# A nanobody against the helices and loops of Alr4568

A phenylalanine sits at the end of a helix on the bacterial protein Alr4568, between a lysine and a glycine. All three CDRs of our starting nanobody meet this stretch. The structures and outcomes here are all model predictions, and none is measured.

Target sequence: MVQIKVYGLAEKLNPIKAELSNILHTSLIEVLQISPEKRFHRFFPLDKLDFYYPSDRTDNYLIIEIIMFEGRSVETKKQLLRDIFKKVDEKFGISVYDIEITLFEIPKQNWGIRGIPGDELNLSYKVEV

Starting nanobody: DVQLVESGGGSVQAGGSLRLSCAASGKTDSLHAMGWFRQAPGKEREGVAAGFVRSDRRYYADSVKGRFTVSLDNAENTVYLQMNSLKPEDTALYYCAAIATMITKEQILTKMEYWGQGTQVTVSS

Numbering runs sequentially along each chain, without an antibody scheme. Each step mutates the nanobody and is compared with the incumbent, the best design so far.

## The contacts around target K12 and F92

Step 1 is S30→E with I103→L. In CDR1, S30 makes a backbone hydrogen bond with target K12, while I103 in CDR3 only grazes target K91 and F92. Introduce the pair and what you get is a predicted decline in binding, so the incumbent stays. Both new residues keep the old contacts, which leaves the loss unexplained.

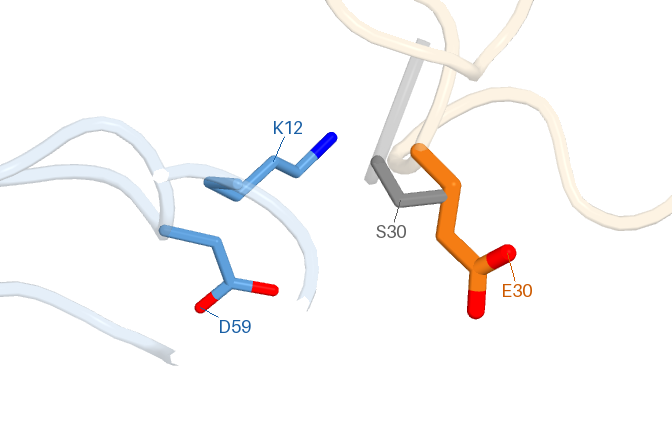
S30→E near K12 and D59, with the old side chain gray, the new one orange and target residues blue. Only one of the repeated predictions is pictured each time, with dashes for its possible hydrogen bonds; the discussion ignores those that don't recur across predictions.

Step 2 combines S55→T and A100→S. S55 in CDR2 rests on target G93, and A100 in CDR3 has a backbone hydrogen bond with target K12. Under these mutations, predicted affinity moves upward, and both carry forward. The contacts persist. Threonine's extra methyl may fit well against a glycine, which has no side chain in the way, but either mutation could be responsible.

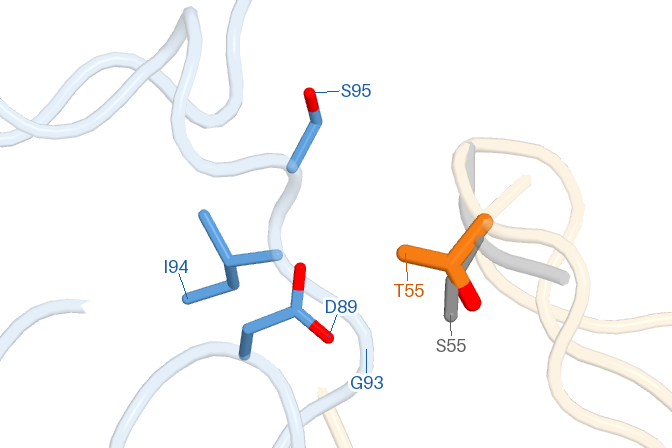
S55→T beside target D89, G93, I94 and S95.

Step 3 brings F52→G and M102→D. F52 in CDR2 lies against target F92 and G93, and M102 in CDR3 nestles among target K12, I16, N60 and I94. The predicted outcome is a greatly destabilized complex, and the incumbent holds. The variant cannot be placed reliably. Losing an aromatic ring and putting a charge beside isoleucines are both plausible costs.

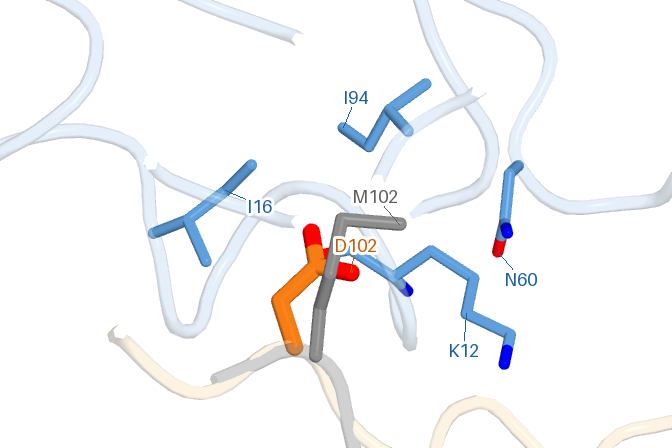
M102→D, overlaid on the earlier design's pose, among target K12, I16, N60 and I94.

Step 4 tries H32→S and T104→S. H32 in CDR1 hydrogen-bonds to the backbone of target F92, and T104 in CDR3 presses on target K91 and F92. After this, the binder is expected to bind more loosely, so neither is kept. S104 retains its neighbors, but S32 loses the bond and merely brushes target K12. Serine is probably too short to stand in for histidine.

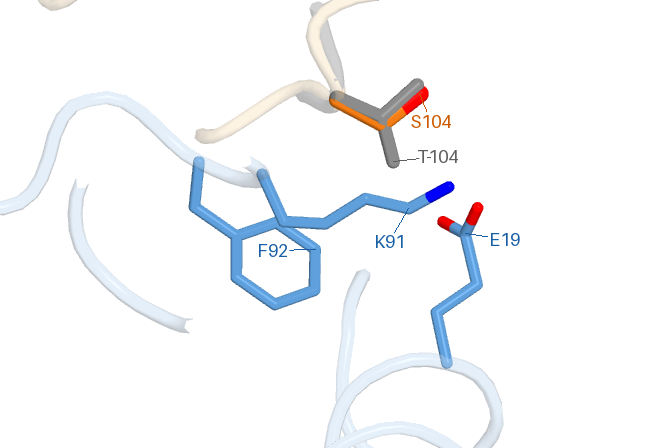
T104→S near target E19, K91 and F92.

## The CDR2 edge and the middle of CDR3

Step 5 pairs R54→N with M102→L. R54 in CDR2 leans on target T58, and M102 sits among target K12, I16, N60 and I94. Think of this as a predicted upgrade to binding, and the new incumbent. N54 only skims target T58, N60 and S95, while L102 keeps methionine's partners. The less flexible leucine may cost less to hold in place, though shedding the arginine could matter as much.

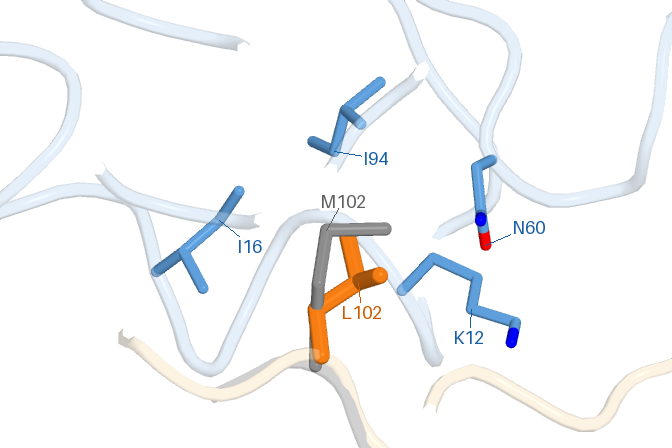
M102→L among target K12, I16, N60 and I94.

Step 6 makes two reversions, T55→S and L102→M. T55 now touches target G93 and S95, and L102 has the partners just described. In the model, the pair hurts binding and is dropped. M102 keeps the same neighbors, but S55 lacks the S95 contact, consistent with a useful methyl at 55. A hydrogen bond that the incumbent makes from its S30 to target D59 also disappears.

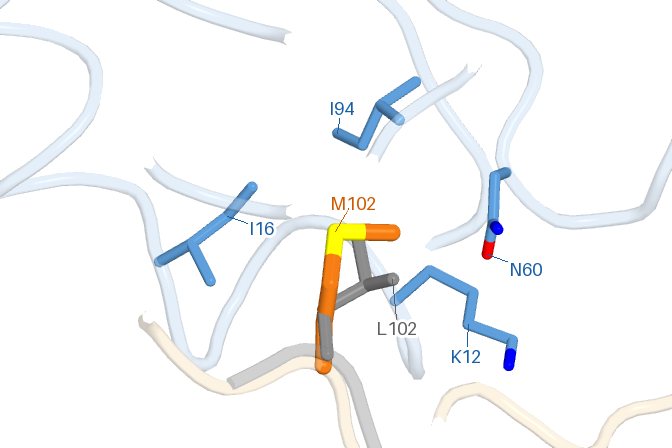
L102→M beside target K12, I16, N60 and I94.

Step 7 is N54→D with I103→V. Both old residues make light contact, N54 with target T58, N60 and S95, and I103 with target K91 and F92. Introduce these and you get a steep predicted decline, leaving the incumbent in place. V103 grazes the same residues, but D54 lies near target D98, and the bond from S30 to target D59 is lost. Repulsion between the aspartates is a likely contributor, though valine may share the blame.

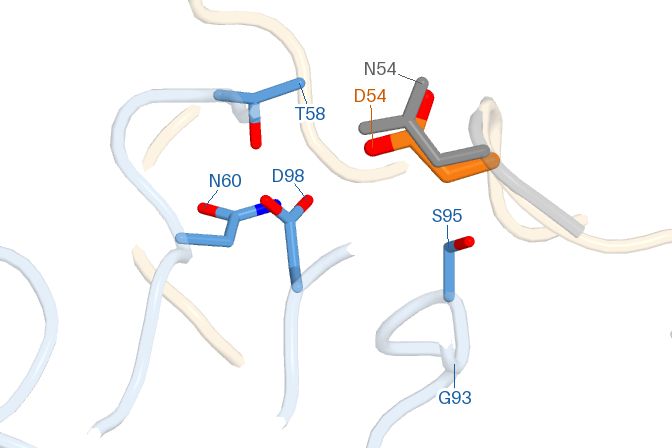
N54→D near target T58, N60, S95 and D98.

Step 8 takes I103→V with E106→Q. I103 is at the fringe of the interface, whereas E106 in CDR3 forms a salt bridge with target K91. Under this pair, computed affinity drops sharply, and the incumbent stays. No dependable pose emerges. Neutral glutamine cannot form a salt bridge, which suggests a cause, but V103 appears in both this large loss and the previous one.

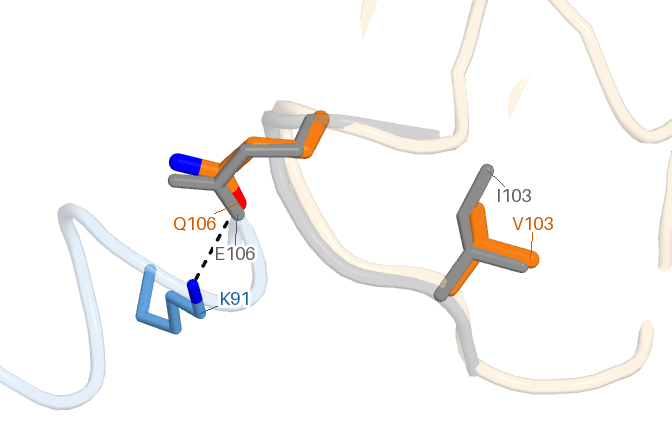
E106→Q and I103→V with target K91.

## The surface from target I16 to F92

Step 9 introduces F52→Y and L102→V. F52 covers target F92 and G93, and L102 contacts target K12, I16, N60 and I94. The modelled outcome is a less stable complex, so both are discarded. Y52 keeps its packing and hydrogen-bonds to the backbone of target K91, while V102 trades N60 and I94 for F92. The binder's H32 gains a bond to target N60, and its S30 loses the one to D59. New hydrogen bonds evidently need not offset contacts lost elsewhere.

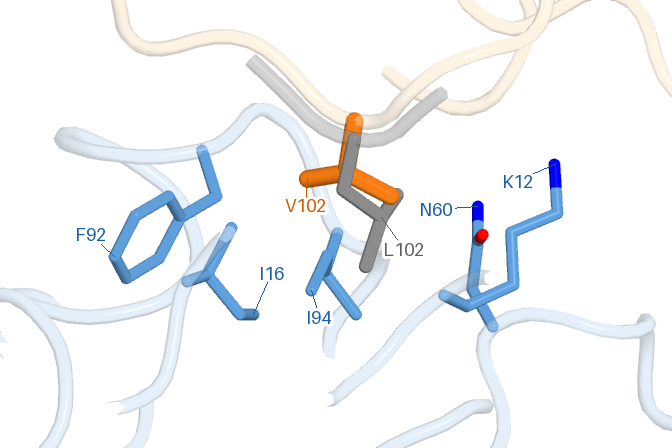
L102→V among target K12, I16, N60, F92 and I94.

Step 10 puts L102→V with S30→A. L102 has its usual partners, and S30 bonds with target D59 and, through backbone, K12. After these mutations, the binder is predicted to bind more loosely, and the incumbent remains. V102 touches target K12, I16, F92 and I94 but misses N60. A30 keeps the backbone bond, yet has no hydroxyl for D59, which may account for part of the loss.

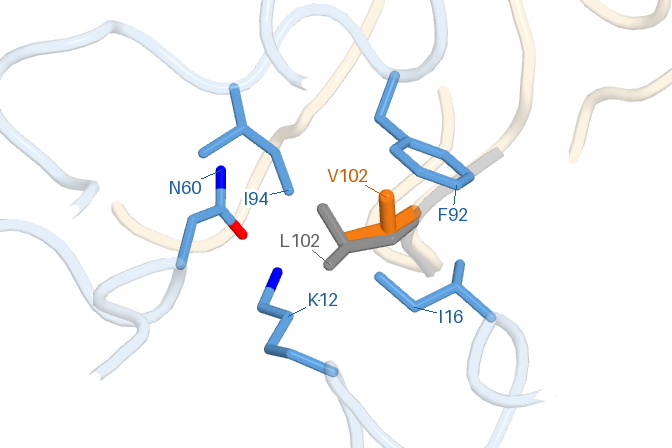
L102→V with target K12, I16, N60, F92 and I94.

Step 11 is T104→Y and E106→I. T104 lies against target K91 and F92, and E106 pairs with the charge of K91. Think of this as a major predicted downgrade, which is not kept. The pose is too uncertain to read contacts from. Isoleucine removes the charge, and tyrosine may be too bulky for threonine's place.

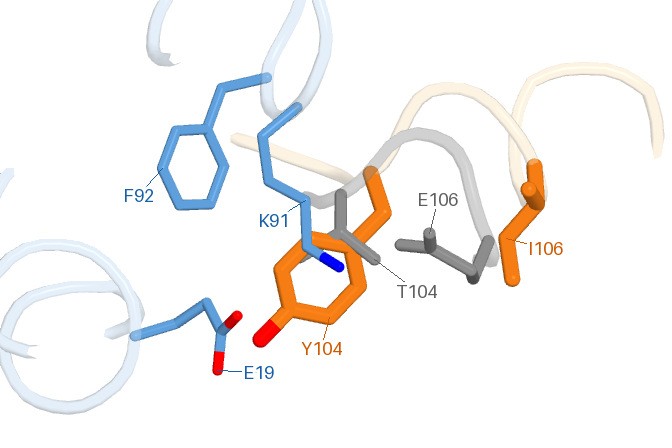
T104→Y and E106→I near target E19, K91 and F92.

Step 12 combines F52→T and T55→Q. F52 rests on target F92 and G93, and T55 on G93 and S95. When evaluated computationally, the pair hurts binding badly, so the incumbent stands. Again there is no trustworthy pose. Threonine probably cannot cover what the ring does, and glutamine may crowd the target backbone.

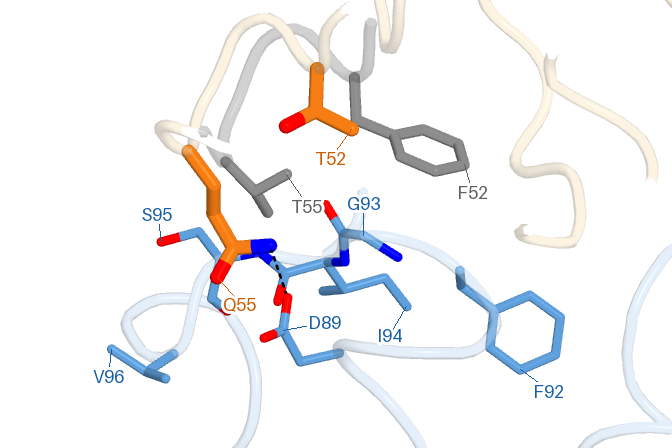
T55→Q and F52→T along target D89, F92, G93, I94 and S95.

## The target loops and the acidic rim

Step 13 tries S30→R and L102→G. S30 bonds with target K12 and D59, and L102 sits against target K12, I16, N60 and I94. Introduce both and you get essentially no predicted shift in binding, so the incumbent is retained. R30 keeps the backbone bond and forms a salt bridge with D59, but approaches the like charge of target K48. G102 swaps side-chain packing for a backbone-to-backbone bond with target E11. The binder's H32 gains a bond to target N60, while its T101 leaves target P15. Gains and losses may cancel, and a large side chain at 102 appears dispensable in this setting.

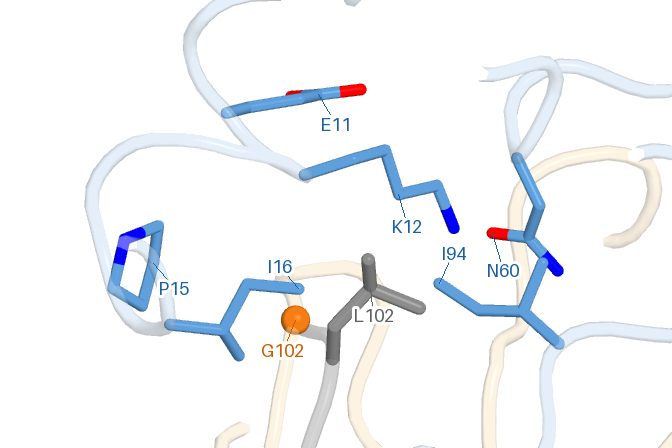
L102→G near target E11, K12, P15, I16, N60 and I94.

Step 14 is N54→R with T55→Y. N54 skims target T58, N60 and S95, and T55 touches G93 and S95. Under these mutations, predicted affinity moves far downward, and neither survives. The variant has no reliable placement. Earlier designs accommodate R54, so suspicion falls more on the tyrosine's bulk.

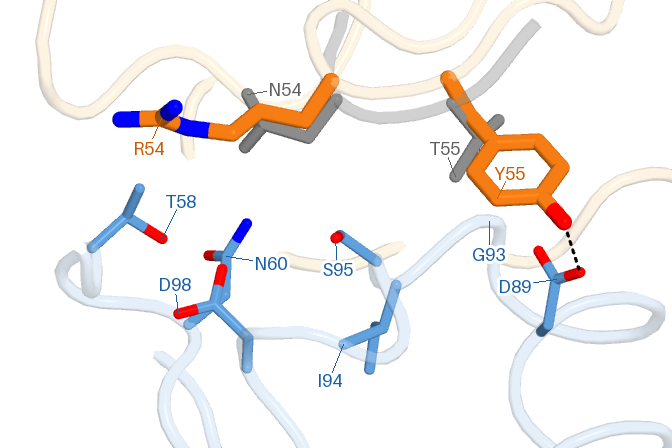
T55→Y and N54→R near target T58, N60, G93, S95 and D98.

Step 15 brings R57→H and L102→T. R57 in CDR2 lies along target D89 and E90, forming a salt bridge with D89, and L102 contacts target K12, I16, N60 and I94. The predicted outcome is a more stable complex, and both join the incumbent. H57 keeps the packing and hydrogen-bonds to D89. T102 touches just K12 and I16, but adds a hydrogen bond to the K12 backbone. Threonine is shaped like valine, so its hydroxyl may be the useful difference, although H57 could equally supply the gain.

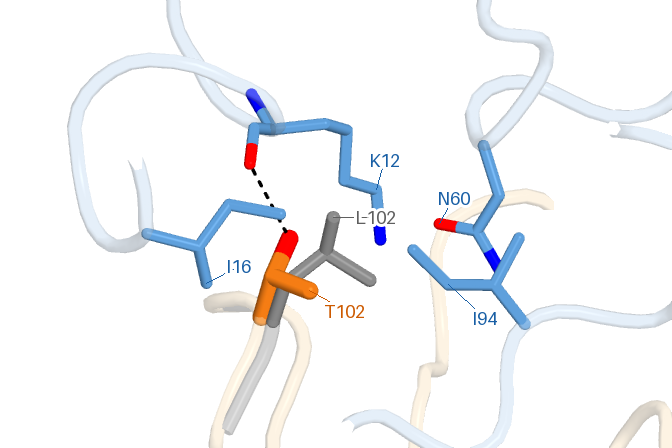
L102→T beside target K12, I16, N60 and I94.

Step 16 pairs F52→D with H57→T. F52 covers target F92 and G93, and H57 bonds to target D89 while resting on D89 and E90. After these, the binder is expected to bind far more loosely, and the incumbent stays. No credible pose is found. Aspartate puts a charge where a nonpolar ring sat, and threonine may fall short of D89.

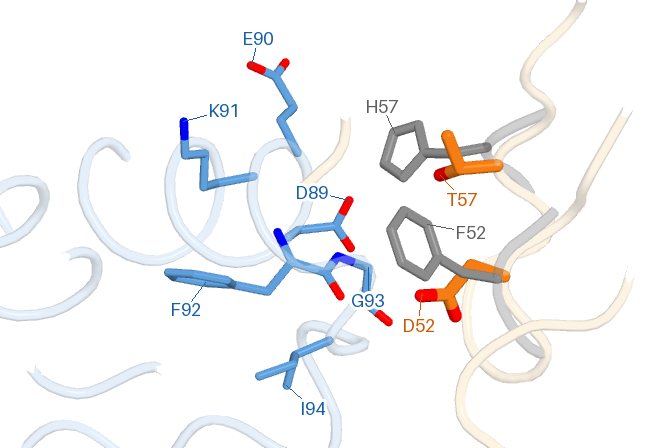
H57→T and F52→D, overlaid on the earlier design's pose, along target D89, E90, K91, F92 and G93.

## What the target wants

The best design comes from step 15 and differs from the start by R54→N, S55→T, R57→H, A100→S and M102→T. It is predicted to bind far better, with a confidently modelled interface.

Final nanobody: DVQLVESGGGSVQAGGSLRLSCAASGKTDSLHAMGWFRQAPGKEREGVAAGFVNTDHRYYADSVKGRFTVSLDNAENTVYLQMNSLKPEDTALYYCAAISTTITKEQILTKMEYWGQGTQVTVSS

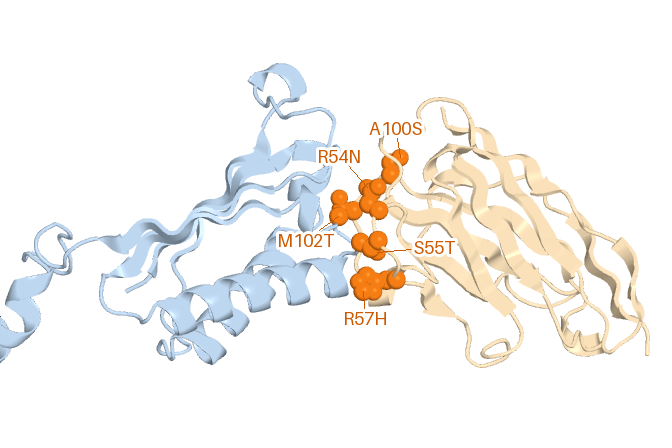
The final complex, with the target pale blue, the binder pale orange and side chains that differ from the start as orange spheres.

Every step changes two residues, so individual preferences are inferences. Along target D89 to S95, the predictions favor phenylalanine at binder position 52, a compact threonine at 55, and histidines at 32 and 57 to bond with the F92 backbone and D89. Target K91 is held by the binder's T104, the backbone of its K105 and an acidic side chain at 106.

Around target K12, they favor backbone hydrogen bonds involving binder S30 and S100, with S30 also bonding to target D59 and T101 resting on target P15. Position 102 accepts varied sizes, and the best design uses a threonine that both packs and hydrogen-bonds.

The predictions argue against acids at binder positions 52, 54 or 102, losing the ring at 52, bulk at 55 or 104, valine at 103, and removing the negative charge that faces target K91.